# Mutating a nanobody against a Hoeflea DUF3253 protein

The surface covered by this nanobody (VHH) lies near the N-terminus of a DUF3253 domain-containing protein from an unclassified Hoeflea. It is largely helical, with adjoining loops, and mixes hydrophobic side chains with charged ones.

Target sequence: MLRTVILELLAARAPGKSISPSEAARTLAGSDERQWSRLMKPLRAVAVEMAKAGELEMRRKNKVVDASSFRGVYRLALPASAPPVPVPADR

Starting nanobody: QVQLVESGGGLVQAGGSLRLSCAASGSRLRLYYVGWYRQAPGKQRELVAAINAFGDITYADSVKGRFTLSRDNAKNTVYLQMNSLKPEDTAVYYCNVQILEDYWGQGTQVTVSS

This is the structural model for those sequences.
Amino acid sequence: MLRTVILELLAARAPGKSISPSEAARTLAGSDERQWSRLMKPLRAVAVEMAKAGELEMRRKNKVVDASSFRGVYRLALPASAPPVPVPADR
Amino acid sequence: QVQLVESGGGLVQAGGSLRLSCAASGSRLRLYYVGWYRQAPGKQRELVAAINAFGDITYADSVKGRFTLSRDNAKNTVYLQMNSLKPEDTAVYYCNVQILEDYWGQGTQVTVSS
């Protein structure tokens, strides 16, 4: 679920642009902060695994960071060299 | 391209019932926060009911106990069962999903006569 939503949001964003994890959380849970904030930790964990697999980049201040060792605010983007977003998930 | 099509509106007497449907294409509604909104003439659009990706449902206070939101993931459709309708429920009803930007249907008119 989280991986699929991240990929769909990145595909919907203009090429080269990023999304914030709070944008992804609100898309899933709605605008109530008490609901979407609970997704921030699971989203980070999924994003770290996706970054390790080369499916996205985690960025801080518009620079790619090492998913395993950074702290603080981050954004998600498709890797600059990655092919376009994959089409229909295996479901 | 995401498209939403509302249906099920109409004219009904007070105390009656209607069931609205919002069928989607181009996106799977089960993954997202989906809302029913309504707008009466001269009023601002207001949230009526919403369902999130986890199945949690929220209702506006004015409709609690009378309206029931449901989702059929196989048909990619969200429903709004409206019971005990009142003239104050008269409005155009819209469904909405936000996937970075808002997607709205064309709306379906609900008119409740006294």
């Amino acid at each position: 679920m989280l991986r699929t939503v991240i990929l769909e949001l990145l595909a919907a964003r203009a090429p080269g642009k990023s999304i914030s994890p709070s944008e992804a959380a609100r898309t899933l849970a709605g605008s109530d902060e008490r609901q979407w904030s609970r997704l921030m930790k699971p989203l980070r964990a999924v994003a770290v695994e996706m970054a390790k697999a080369g499916e996205l980049e985690m960025r801080r201040k518009n620079k790619v960071v090492d998913a395993s060792s950074f702290r603080g605010v981050y954004r998600l983007a498709l890797p600059a060299s990655a092919p376009p977003v994959p089409v229909p998930a295996d479901r | 391209q995401v498209q939403l099509v509302e249906s099920g509106g109409g004219l009904v007497q007070a105390g009656g019932s209607l069931r609205l449907s919002c069928a989607a294409s181009g996106s799977r509604l089960r993954l997202y926060y989906v809302g029913w909104y309504r707008q009466a003439p001269g009023k601002q659009r207001e949230l009526v009911a919403a369902i999130n990706a986890f199945g949690d449902i929220t209702y506006a206070d004015s409709v609690k106990g009378r309206f029931t939101l449901s989702r059929d993931n196989a048909k990619n459709t969200v429903y709004l069962q409206m019971n005990s309708l009142k003239p104050e429920d008269t409005a155009v009803y819209y469904c909405n999903v936000q996937i970075l930007e808002d997607y709205w249907g064309q709306g379906t008119q609900v008119t409740v006569s006294s």

All structures, and all judgments of whether a mutation helped, hurt or left binding unchanged, came from computation rather than measurement. Residues are numbered sequentially along each chain, not by an antibody scheme. Every mutation was in the nanobody, and each candidate was built on the running best and compared with it. The starting design could not be placed reliably on the target, so its residues had no assignable contacts.

## A53L + I99T

A53L enlarged a CDR2 side chain, and I99T made a CDR3 position smaller and more polar. The pair was predicted to impair binding. No dependable complex emerged to explain why.

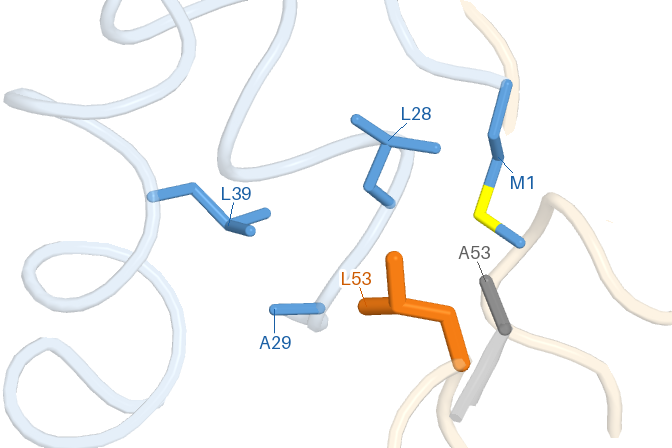
A53L near target M1, L28, A29 and L39, with the old side chain gray, the new one orange and target residues blue. In every panel, a dashed line is a polar contact in that particular model; the description keeps to bonds found in a majority of the models.

## S27Y + F54Y

S27Y put an aromatic ring in CDR1, while F54Y added a hydroxyl to a ring in CDR2. Predicted affinity was lower. Neither tyrosine could be assigned a partner on the target.

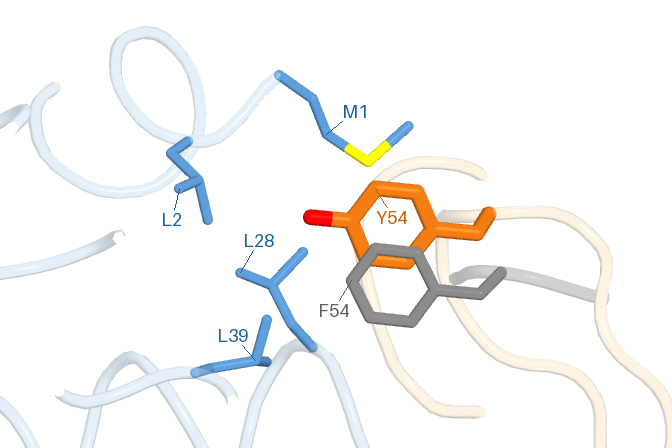
F54Y near target M1, L2, L28 and L39.

## S27A + L100V

S27A removed a CDR1 hydroxyl, and L100V shortened a CDR3 side chain. The modelled interaction got weaker, and the nanobody's position remained uncertain.

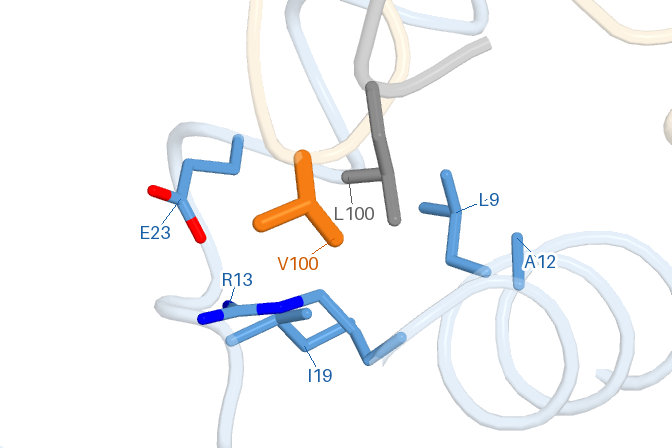
L100V near target L9, A12, R13, I19 and E23.

## L31F + Y32F

These mutations placed two phenylalanines side by side in CDR1, adding one ring and taking the hydroxyl from another. The combination was computed to be unfavorable. The more hydrophobic loop found no well-defined site.

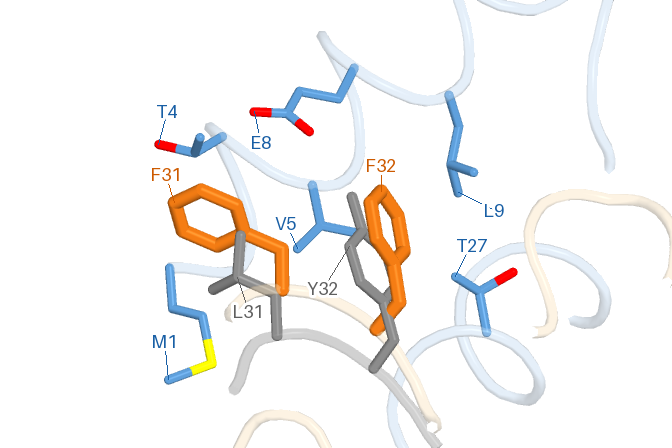
L31F and Y32F near target M1, V5, E8, L9 and T27.

## R30Y + L100M

R30Y removed a positive charge from CDR1, and L100M made a branched CDR3 side chain linear. This candidate was predicted to bind more weakly, with no trustworthy contacts to suggest a cause.

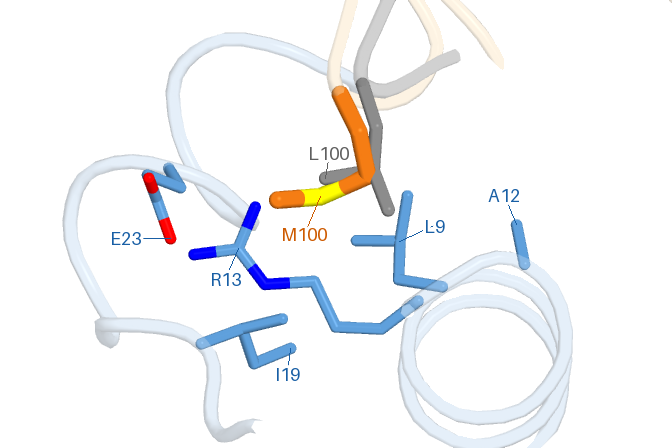
L100M near target L9, A12, R13, I19 and E23.

## Y32F + Q98E

Y32F was next paired with Q98E, which turned a neutral CDR3 amide into an acid. Predicted affinity fell, and the binding mode stayed unresolved. Both candidates containing Y32F had now lost ground, though neither tested it alone.

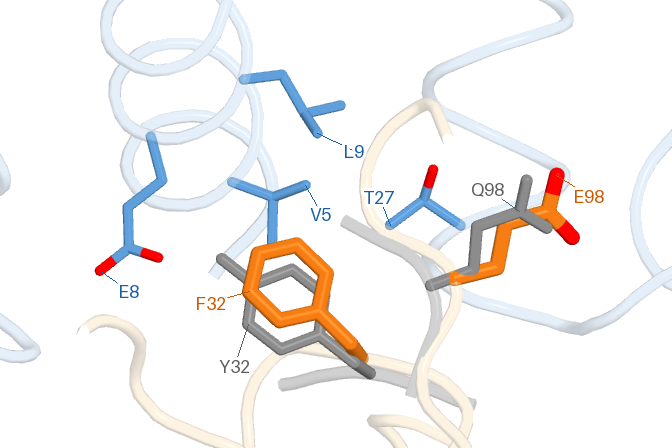
Y32F and Q98E near target V5, E8, L9 and T27.

## L31F + Y33Q

Within CDR1, L31F introduced a ring and Y33Q replaced one with a flexible amide. The exchange was predicted to impair binding. The model was too uncertain to implicate either mutation.

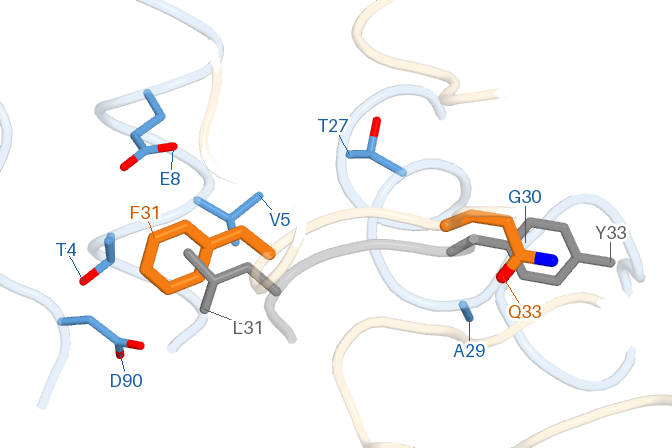
L31F and Y33Q near target V5, E8, T27, A29 and G30.

## A53L + L100D

A53L returned alongside L100D, which put a negative charge in CDR3. Predicted binding was essentially unchanged, and the candidate was not kept.

It did, however, adopt a defined position. Nanobody L53 lay against target M1, L28, A29 and L39, with a hydrogen bond between its backbone and that of L28, while nanobody D100 touched target A12. Leucine plausibly suited that hydrophobic patch, but neither candidate carrying it showed a net gain.

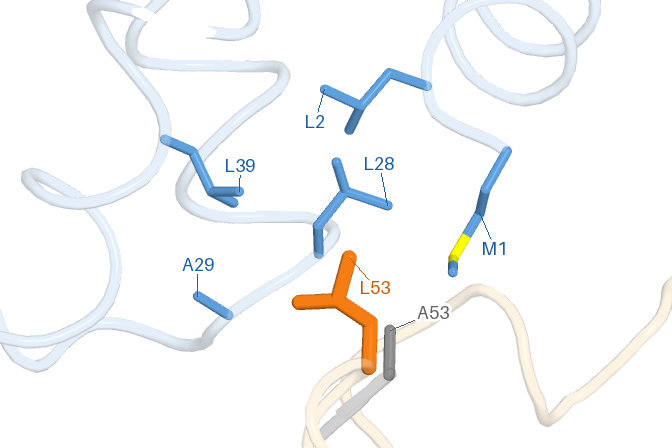
A53L near target M1, L2, L28, A29 and L39.

## L31G + F54I

L31G removed a CDR1 side chain, and F54I swapped a CDR2 ring for a branched aliphatic group. The modelled interaction weakened. Lost hydrophobic surface or a looser loop might have been responsible, but no reliable structure supported either idea.

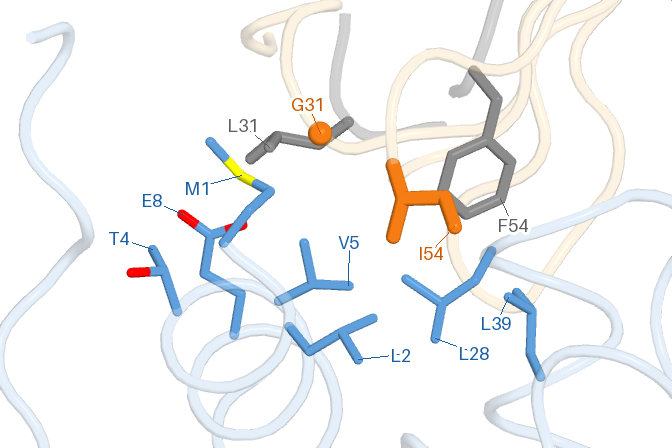
L31G and F54I near target M1, L2, V5, E8, L28 and L39.

## S27R + F54Q

S27R added a positive charge to CDR1, and F54Q made the CDR2 position polar. The candidate was predicted to bind more weakly and could not be placed with any certainty. The starting design remained the running best.

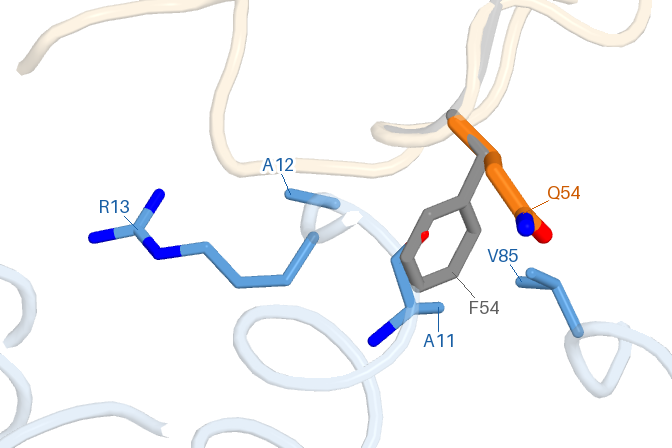
F54Q near target A11, A12, R13 and V85, with the old binder laid onto the new pose.

## Q98L + I99Y

At adjacent CDR3 positions, Q98L replaced an amide with a hydrophobic group and I99Y introduced a phenol ring. Predicted affinity was far higher, and this candidate became the running best.

Nanobody L98 rested on target R26, G30 and S31, and nanobody Y99 on target L9 and T27. The leucine probably covered the nonpolar part of the arginine and the exposed backbone at glycine, while the ring offered a broad packing face. Their separate contributions were not tested.

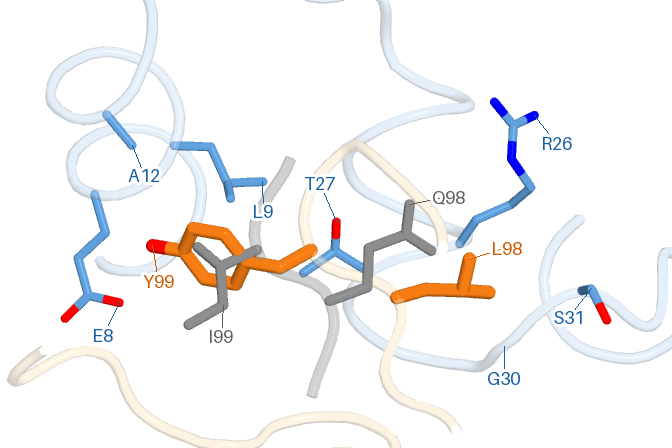
Q98L and I99Y near target E8, L9, R26, T27, G30 and S31.

## L29I + N52R

Nanobody L29, in CDR1, had made no consistent target contact, and N52, in CDR2, only grazed target L28 and A29. Changing them to isoleucine and arginine was predicted to improve binding, and both mutations were carried forward.

Nanobody I29 still had no regular partner. R52 hydrogen-bonded to the backbone of target A29 and lay against A29 and Q35. Its longer reach may have helped, although an indirect effect of L29I could not be excluded.

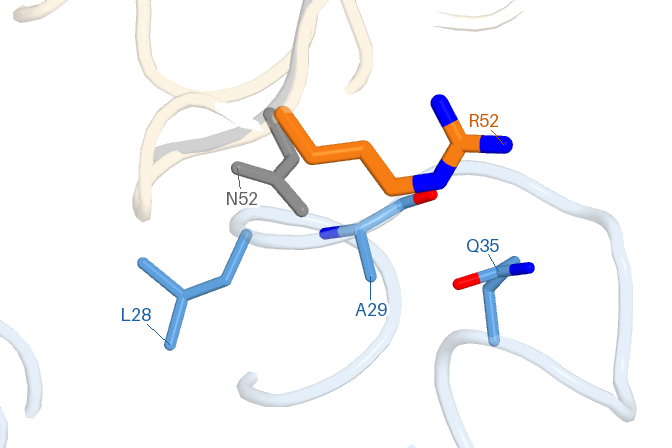
N52R near target L28, A29 and Q35.

## R30Y + Y33W

Both mutations put larger rings in CDR1. Nanobody R30 had only brushed target E8, whereas Y33 formed a main-chain hydrogen bond with target T27 and contacted A29 and G30. The modelled interaction got much weaker, and the candidate was discarded.

The complex was no longer well defined. Tryptophan may have been too bulky for such a close approach to the target backbone, or the lost charge near target E8 may have mattered.

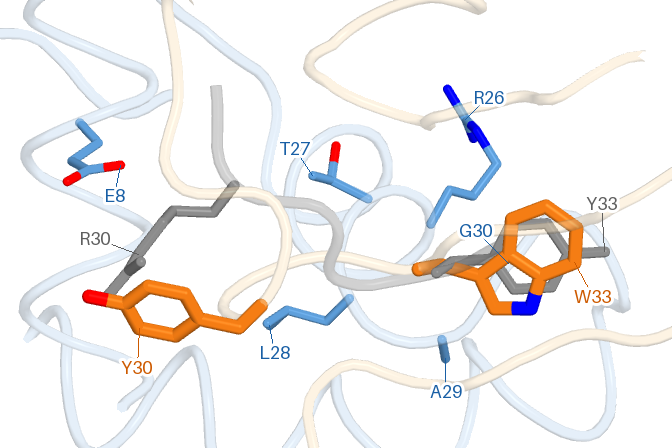
Y33W and R30Y near target E8, R26, T27, L28, A29 and G30.

## I57T + D102E

I57T made a CDR2 position more polar, and D102E lengthened an acidic CDR3 side chain. Neither original residue had a lasting contact with the target. The pair was computed to be favorable and joined the running best. The new residues also lacked persistent contacts, leaving the gain unexplained.

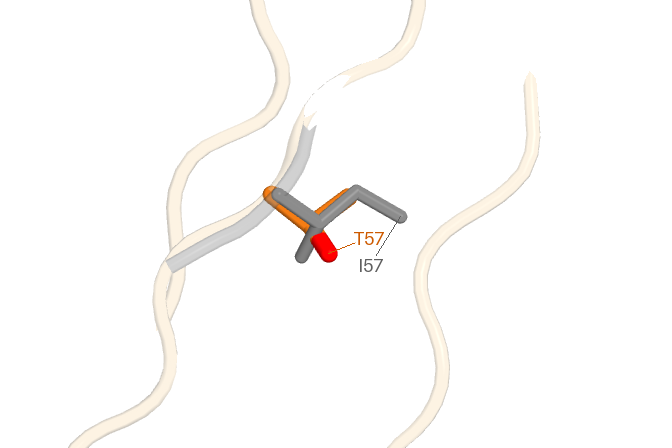
I57T, with no target residue close enough to be drawn.

## Y33P + Y99V

These mutations replaced two interface tyrosines. Nanobody Y33 still bonded to the backbone of target T27 and touched A29 and G30, while Y99 now hydrogen-bonded to target E8 and lay against E8 and L9. Predicted affinity dropped sharply, and neither mutation was kept.

No reliable binding mode survived. Proline restricts the main chain and lacks an amide hydrogen, which could have disrupted the backbone pairing. Valine has neither tyrosine's reach nor its hydroxyl. Either loss might have sufficed.

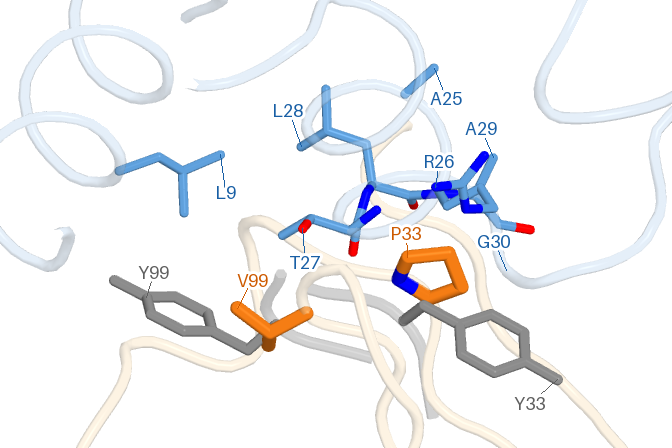
Y33P and Y99V near target L9, R26, T27, L28, A29 and G30, with the variant laid onto the earlier design's pose.

## R52T + L98V

Both mutations shortened interface side chains. Nanobody R52 had bonded to the backbone of target A29 and touched A29 and Q35, and L98 had covered target R26 and G30. The modelled interaction stayed about as strong, so the running best stood.

Nanobody T52 retained only the packing against target A29. V98 contacted target R26, T27 and G30, and nanobody F54 gained a contact with target L28. The added packing may have offset the lost hydrogen bond, which was evidently dispensable in this combination.

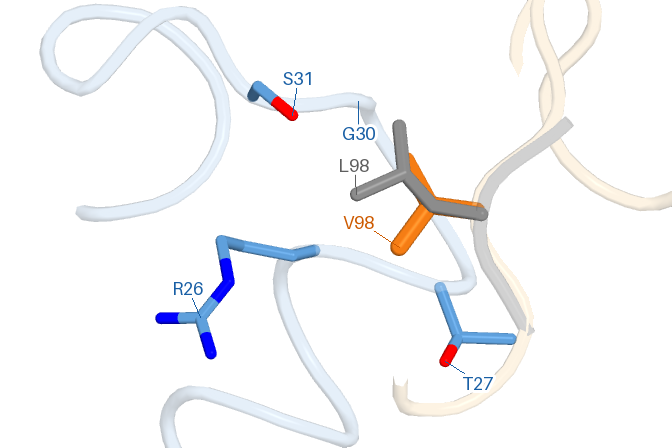
L98V near target R26, T27, G30 and S31.

## Y99D + L100M

In CDR3, Y99D replaced the ring that contacted target L9 and hydrogen-bonded to E8. L100M altered a residue that also touched target L9 and bonded through its backbone to target T27. The candidate was predicted to bind far more weakly and was rejected.

Its placement became uncertain. Aspartate probably both lost the ring's packing and repelled target E8, though methionine may have contributed.

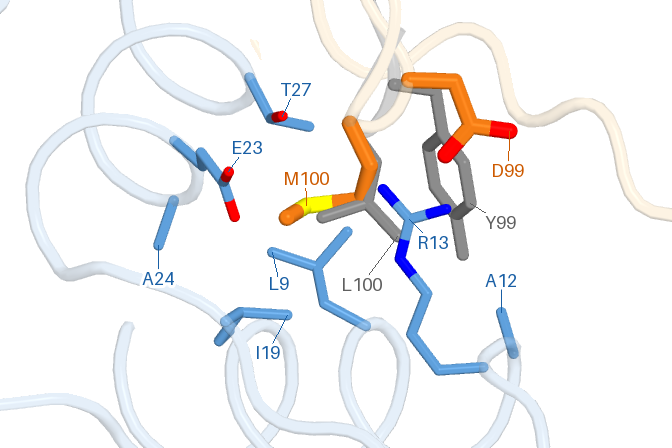
L100M and Y99D near target L9, A12, R13, E23 and T27.

## What the target wants from a binder

The best design overall carried L29I + N52R + I57T + Q98L + I99Y + D102E. It formed a confidently modelled complex and was predicted to bind far more tightly than the start.

Final nanobody: QVQLVESGGGLVQAGGSLRLSCAASGSRIRLYYVGWYRQAPGKQRELVAAIRAFGDTTYADSVKGRFTLSRDNAKNTVYLQMNSLKPEDTAVYYCNVLYLEEYWGQGTQVTVSS

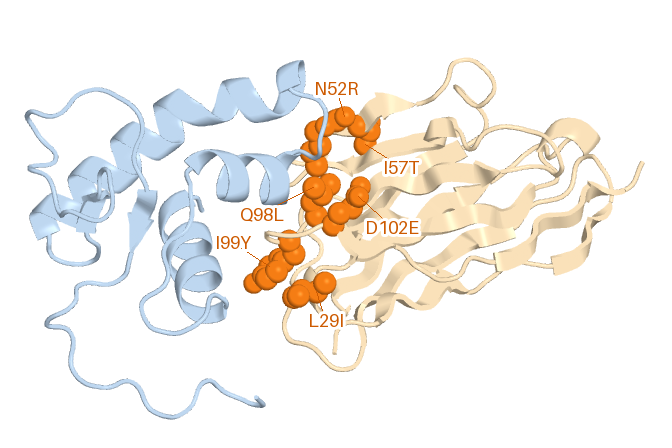
The whole final complex, with the target pale blue, the nanobody pale orange and side chains that differ from the start as orange spheres.

The predictions favor tyrosines at nanobody positions 32 and 99, both hydrogen-bonding to target E8. Y32 also covered target M1, V5, T27 and L28, while Y99 shared target L9 with nanobody L100. They favor an aliphatic side chain at 98, leucine or possibly valine, over target R26 and G30, and phenylalanine at 54 against target M1 and L39.

Backbone pairing also carried the modelled interface, with nanobody Y33 bonded to target T27 and nanobody A53 to target L28. Arginine at 52 reached target A29 and Q35, although threonine was tolerated alongside V98.

Because mutations came in pairs, the cautions are inferences. The predictions argue against proline or a bulkier ring at 33, a small or acidic residue at 99, removing the hydroxyl at 32, and replacing the phenylalanine at 54.